Designing a minibinder for a bacterial DUF4325 domain-containing protein

Target sequence: MKIELKKFGVTLTSRQLGKEASAAFKPSLTQIDKDETVEIIFDGVNTLSPSWADEFLTPLHKEYGNKLFLGHSTNPSILATIKLLEDIGQIEYQVIK

Starting binder: NPRPITPEGRRHLAEARRQFEELLRKGATRQELFDLAVVLVDRAAKIRGREAEEEFMARIAEAWRRHPRPRPFARGLIAAIEAALQQ

Structure prediction before any mutation:
């Protein structure tokens, strides 16, 4: 399954909006097989902040573990946000080239 | 050479200082300060062009590593924004 974050907006910076996006997407996740991988697509997102990403990505990492993949991005805010979440949570996300 | 900050850039920087101070008064965490910095960099990139965004984010990430406490971190974030507005 691929999740295009741009469907939630171009500037993803509010914790509350991240909570709402996570809740809105949850029904789609319940319809996939447990063994199916989840890939996050950053294309079209200009800005991502730690609080938005913490509300959306952190629960996905808890549920899917090594089945969660982050798509490739060269966007500086996305890269810095992921690194900060890895530092805070003491985890390592799997990033696709 | 750094260029003088435009009137729009000066207004942006003044607003940034006010917003960081307000967060500090409310006891903001470094994560909350980082969130604000990301928003302000997006605005600065619209003023100065997207090409500078990579340098902005690099400076912000360095400030995170150097300053474990909120107020020194906020000062580092403001300095990063100011430097980028002078590019």
């Amino acid at each position: 399954m691929k999740i295009e974050l741009k469907k939630f907006g171009v500037t993803l910076t509010s914790r509350q909006l991240g909570k709402e996006a996570s809740a809105a997407f949850k029904p789609s996740l319940t319809q996939i097989d447990k063994d199916e991988t989840v890939e996050i697509i950053f294309d079209g997102v200009n800005t991502l902040s730690p609080s938005w990403a913490d509300e959306f990505l952190t629960p996905l990492h808890k549920e899917y573990g090594n089945k969660l993949f982050l798509g490739h991005s060269t966007n500086p805010s996305i890269l810095a946000t992921i690194k900060l979440l890895e530092d805070i949570g003491q985890i390592e996300y799997q990033v696709i080239k | 050479n750094p260029r003088p900050i435009t009137p729009e850039g000066r207004r942006h920087l003044a607003e940034a200082r006010r917003q960081f101070e307000e967060l500090l008064r409310k006891g903001a965490t470094r994560q909350e300060l980082f969130d604000l910095a990301v928003v302000l960099v997006d605005r600065a990139a619209k003023i100065r062009g997207r090409e500078a965004e990579e340098e902005f984010m690099a400076r912000i990430a360095e400030a995170w590593r150097r300053h474990p406490r909120p107020r020194p971190f906020a000062r580092g974030l403001i300095a990063a924004i100011e430097a980028a507005l002078q590019q």

All structures and binding effects described here are inferred by computation rather than observed in experiments.

1. In the starting binder, the first parent, Phe34 of helix 2 rests against target Pro50 and Leu84, and Val38 against target Ser49. Does glutamine in place of Phe34, with phenylalanine in place of Val38, give the target a stronger partner? No, a weaker one is predicted. No reliable bound arrangement emerges. Lost hydrophobic contact at 34 or crowding at 38 could be responsible.

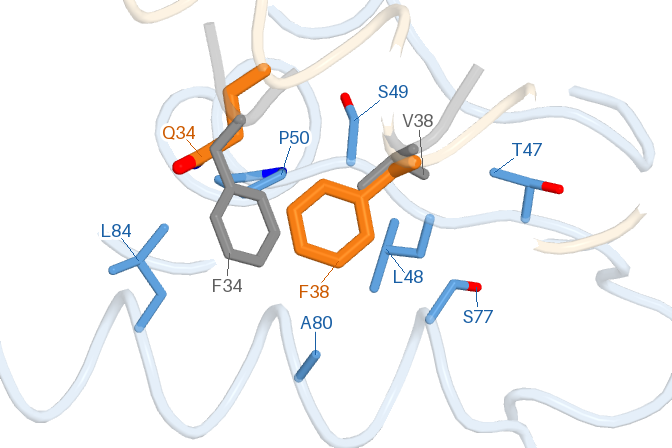
Phenylalanine in place of Val38 and glutamine in place of Phe34 near target Ser49, Pro50 and Leu84, with old side chains gray, new ones orange and target residues blue. Each close-up shows one of several predicted models, with close polar atoms joined by dashes; the text follows the consensus of the predictions, so the two can differ.

2. Binder Asp42, in helix 2, hydrogen-bonds to target Thr47, while binder Glu54, in helix 3, grazes target Pro76. Does leucine in place of Asp42, with asparagine in place of Glu54, disrupt association? Yes, predicted association suffers, and the binder cannot be placed with confidence. Leucine's side chain cannot hydrogen-bond, a plausible cause, though neither mutation is tested alone.

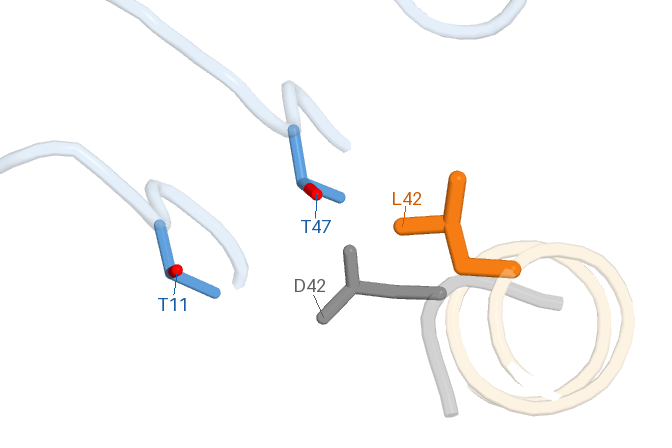
Leucine in place of Asp42, beside target Thr11 and Thr47.

3. Binder Asp35, in helix 2, hydrogen-bonds to target Ser49 and to both the side chain and backbone of Ser51. In which direction does proline in place of Asp35 push binding? Downward, by prediction. The bound position becomes uncertain, probably because proline cannot supply those bonds and tends to distort helices.

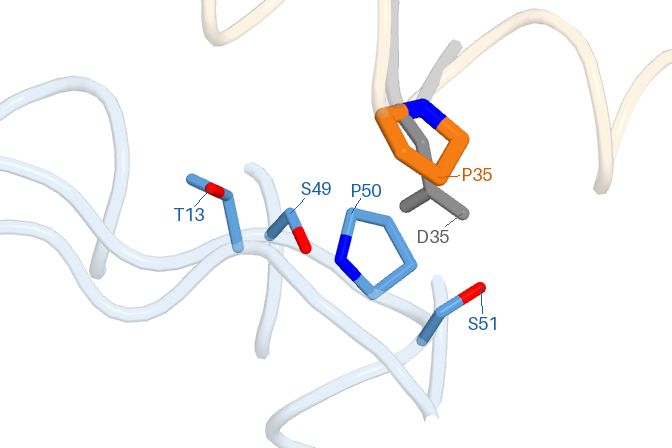
Proline in place of Asp35, overlaid on the parent's pose near target Ser49 and Ser51.

4. Binder Glu53 lies in a loop against target Pro76. Does tyrosine in place of Glu53, with histidine in place of the serine-bonding Asp35, cost any binding? Yes, a great deal of predicted binding is lost, and no dependable complex results. Removing the aspartate's hydrogen bonds is a likely factor, but the tyrosine may contribute.

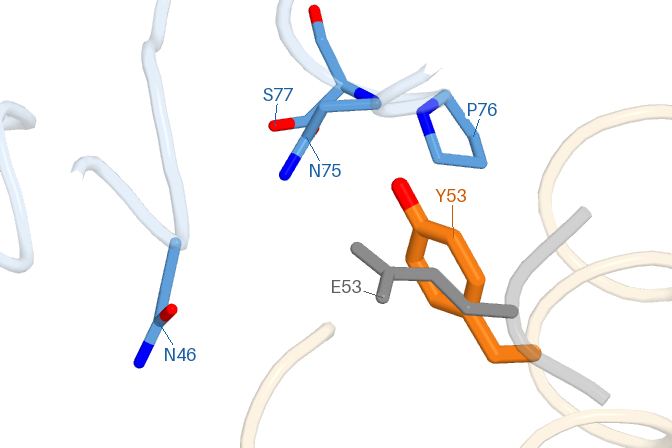
Tyrosine in place of Glu53, overlaid on the parent's pose near target Asn75 and Pro76.

5. Binder Ala61, in helix 3, has no consistent contact with the target. Does leucine in place of Ala61 make a stronger partner than the parent? Yes, a far stronger one is predicted. Leu61 reaches target Ala80 and Lys83, probably burying nonpolar helix surface that alanine is too short to cover. This variant becomes the parent.

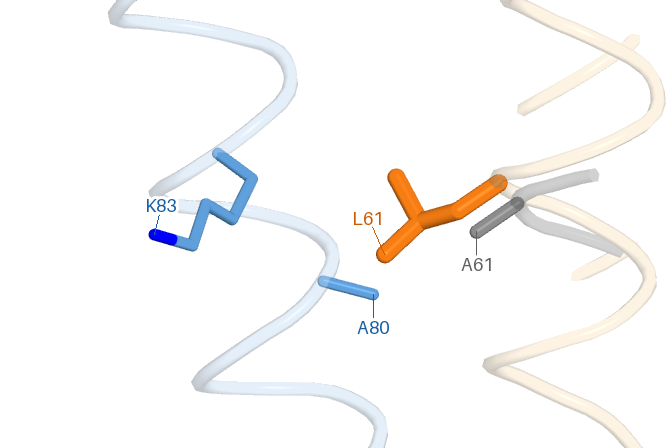
Leucine in place of Ala61, beside target Ala80 and Lys83.

6. Binder Val38 sits against target Ser49, and binder Glu54 skims target Pro76. Does glycine in place of Val38, with alanine in place of Glu54, disrupt association? Yes, modelled association is severely disrupted, leaving the binder's placement unclear. Glycine may both remove packing and loosen helix 2, although its share of the loss is unknown.

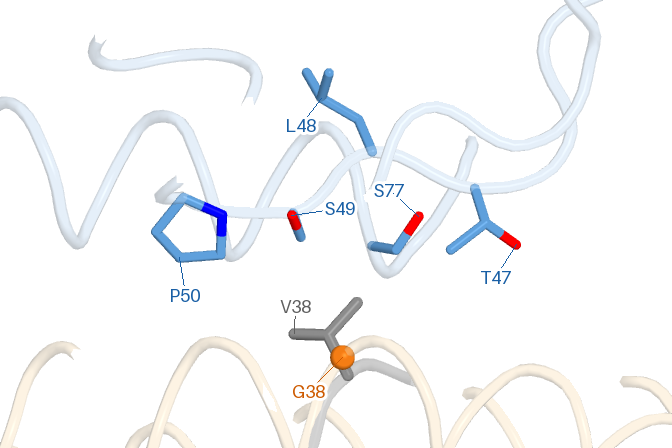
Glycine in place of Val38, overlaid on the parent's pose near target Ser49 and Ser77.

7. Which way does aspartate in place of Glu53, the binder loop residue against target Pro76, push binding? Sharply downward in the prediction. Asp53 hardly reaches the proline, binder Val38 leaves target Ser49, and binder Asp42 loses its bond to target Thr47. Since the charge is unchanged, the shorter side chain may be altering how the binder sits.

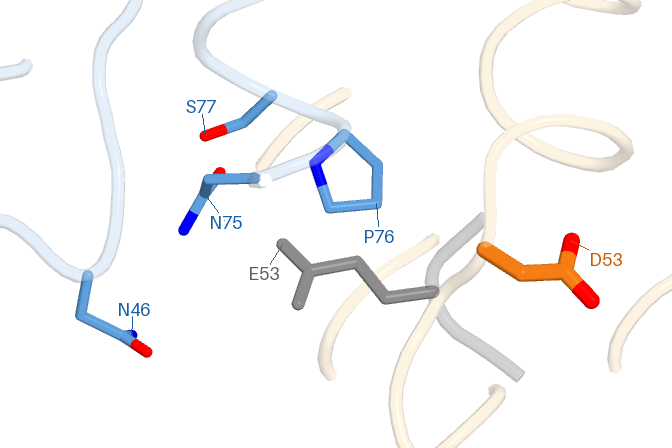
Aspartate in place of Glu53, near target Asn75, Pro76 and Ser77.

8. Binder Asp42 both touches and hydrogen-bonds to target Thr47. Does glutamate in place of Asp42 cost anything? Yes, predicted binding falls steeply. Glu42 still touches Thr47 but bonds to target Asn46 instead, while binder Glu54 settles against target Pro76. The new contacts apparently cannot make up for the Thr47 bond.

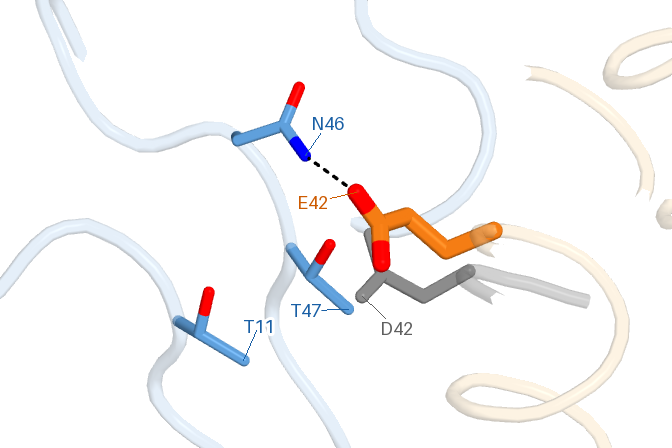
Glutamate in place of Asp42, beside target Asn46 and Thr47.

9. In the parent, Gln31 of helix 2 leans on target Ile88, and Asp42 bonds to target Thr47. Does methionine in place of Gln31, with glutamine in place of Asp42, give the target a stronger partner? Yes, a much stronger one is expected, and both mutations carry forward. Met31 lies against target Pro50, Ser51 and Asp54. Gln42 keeps the Thr47 contacts and adds a bond to the backbone of target Asn46. Binder Leu61 gains target Leu84, though binder Val39 leaves target Thr13 and binder Trp64 loses a bond to target Asp87. Broader packing and added hydrogen bonding may both help.

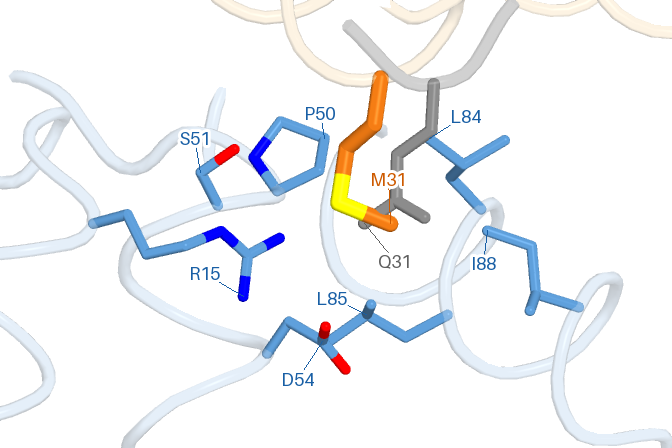
Methionine in place of Gln31, near target Pro50, Ser51, Asp54 and Ile88.

10. Binder Met31 now covers target Pro50, Ser51 and Asp54, and binder Glu53 still meets target Pro76. Does alanine in place of Met31, with isoleucine in place of Glu53, disrupt association? Yes, predicted association is greatly weakened. Ile53 keeps the proline contact, but Ala31 makes no lasting contact. Binder Gln42 loses its bond to target Asn46, while binder Val39 regains target Thr13. The missing methionine packing is a plausible cause, though not an isolated one.

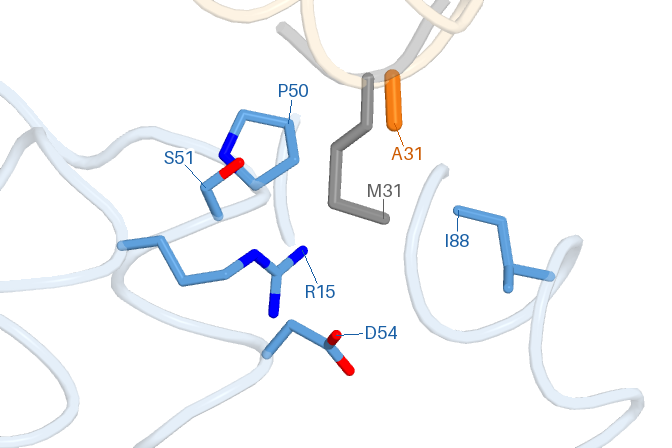
Alanine in place of Met31, near target Pro50, Ser51 and Asp54.

11. In which direction does arginine in place of binder Glu53, which rests on target Pro76, move binding? Downward, according to the computation. Arg53 only brushes the proline. Poorer fit or the reversed charge could be responsible, so length alone seems insufficient here.

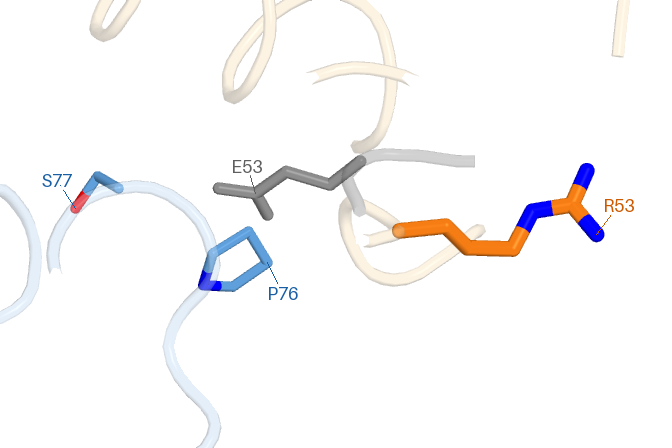
Arginine in place of Glu53, beside target Pro76 and Ser77.

12. Binder Phe34 contacts target Pro50 and Leu84, and its neighbour Asp35 bonds to target Ser49 and Ser51. Does tyrosine in place of Phe34, with threonine in place of Asp35, carry a cost? Yes, a large loss of binding is predicted, with no trustworthy bound arrangement. Tyrosine's hydroxyl may suit the nonpolar patch poorly, and threonine probably cannot reproduce the carboxylate's bonds.

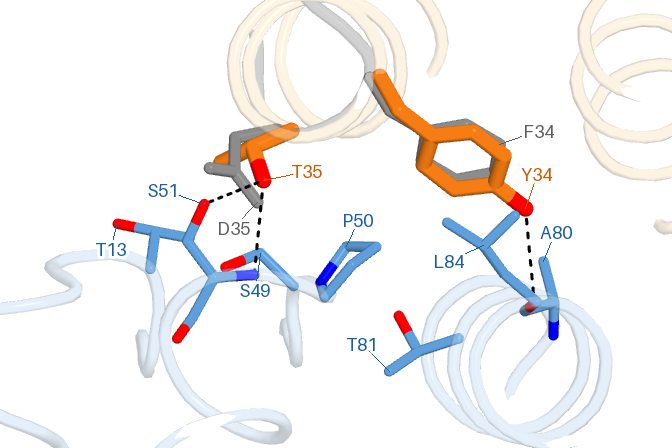
Threonine in place of Asp35 and tyrosine in place of Phe34, near target Ser49, Pro50, Ser51 and Leu84.

13. Binder Gln42 bonds to target Asn46 and Thr47, while binder Met57, in helix 3, lies across target Pro76, Ser77 and Ala80. Does histidine in place of Gln42, with tryptophan in place of Met57, make a stronger partner? No, a far weaker one is predicted. Trp57 meets the same residues as methionine, but His42 only grazes its partners. The lost hydrogen bonds may explain this, though tryptophan's bulk could also matter.

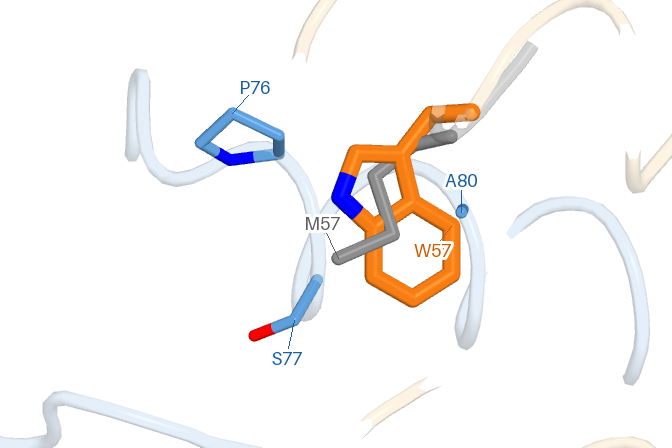
Tryptophan in place of Met57, beside target Pro76, Ser77 and Ala80.

14. On binder helix 2, Val38 rests on target Ser49, and Val39 lightly touches target Thr13 and Thr47. Does glutamine in place of Val38, with tyrosine in place of Val39, disrupt association? Yes, computed association drops heavily. Gln38 hydrogen-bonds to target Ser77 and Thr81, Tyr39 finds no steady partner, and binder Asp35 loses its bond to target Ser49. The new bonds may come at the expense of a more valuable one.

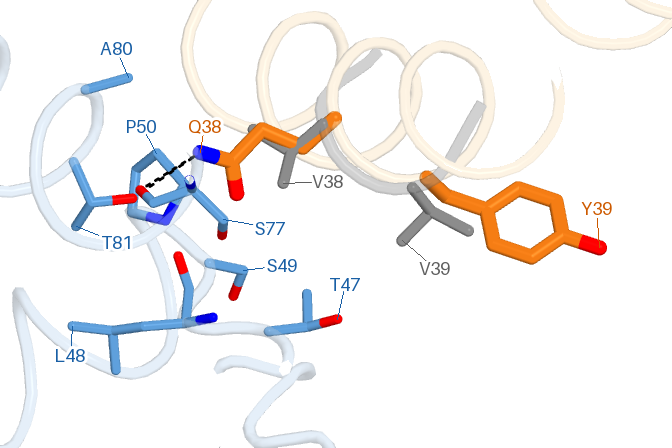
Glutamine in place of Val38 and tyrosine in place of Val39, with target Ser49, Ser77 and Thr81.

15. Binder Gln42 hydrogen-bonds to the target loop at Asn46 and Thr47. Which way does tyrosine in place of Gln42 push binding? Downward, as modelled. Tyr42 lies against Asn46 without either bond, and binder Val39 picks up target Thr13. This loop seems to reward hydrogen bonds more than aromatic packing.

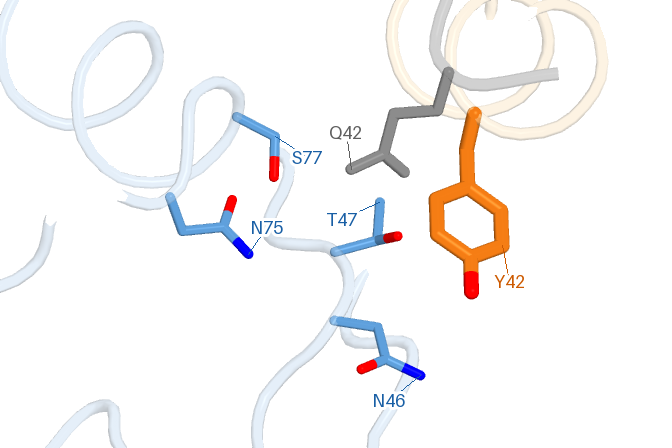
Tyrosine in place of Gln42, beside target Asn46 and Thr47.

16. Binder Phe56, in helix 3, makes no sustained contact with the target. Does aspartate in place of Phe56 cost any binding? No, predicted binding improves, and the mutation is kept. Asp56 also stays clear of the target, while binder Val38 gains target Ser77 and binder Glu53 loses its packing against target Pro76. These contacts do not clearly explain the gain.

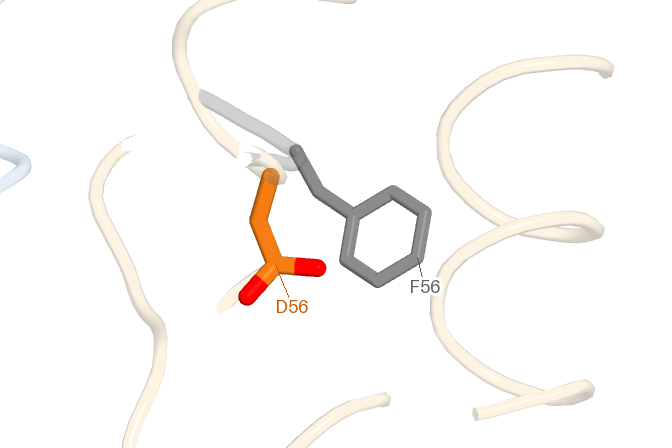
Aspartate in place of Phe56, with no target residue near enough to draw.

The best design overall carries Met31, Gln42, Asp56 and Leu61. Its interface is modelled with confidence, and it is predicted to bind far better than the starting binder.

Final binder: NPRPITPEGRRHLAEARRQFEELLRKGATRMELFDLAVVLVQRAAKIRGREAEEEDMARILEAWRRHPRPRPFARGLIAAIEAALQQ

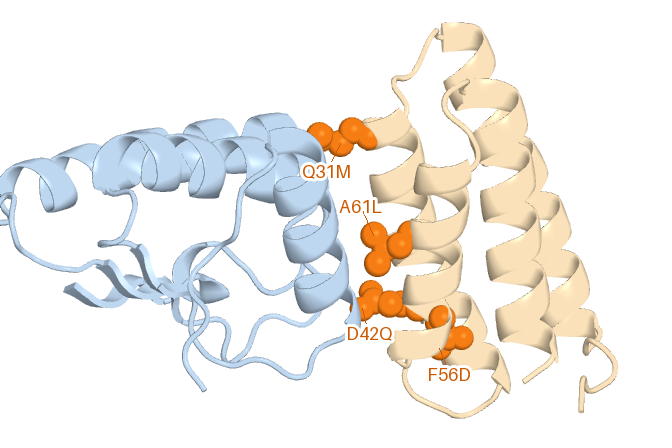
The final complex, with the target pale blue, the binder pale orange and side chains that differ from the start as orange spheres.

On binder helix 2, the predictions favor well-placed polar groups: aspartate at 35 for target Ser49 and Ser51, and glutamine at 42 for target Thr47 and the Asn46 backbone. Around these they favor nonpolar side chains, with methionine at 31 over target Pro50, Ser51 and Asp54, phenylalanine at 34 against target Pro50 and Leu84, and a compact valine at 38 by target Ser49 and Ser77.

On helix 3, they favor a hydrophobic strip along the target's helix. Binder Met57 covers target Pro76, Ser77 and Ala80, binder Leu61 meets target Ala80 and Lys83, and binder Trp64 meets target Leu84 and Ile88 while bonding to Asp87. Binder Glu54 adds contact with target Pro76. Glutamate at 53 and aspartate at 56 are also preferred, for less clear reasons.

The predictions argue against proline at 35, glutamate or tyrosine at 42, and aspartate or arginine at 53. Shrinking 31, adding polarity at 34, replacing the valine at 38 and enlarging 57 also look unfavorable, although that evidence comes only from paired mutations.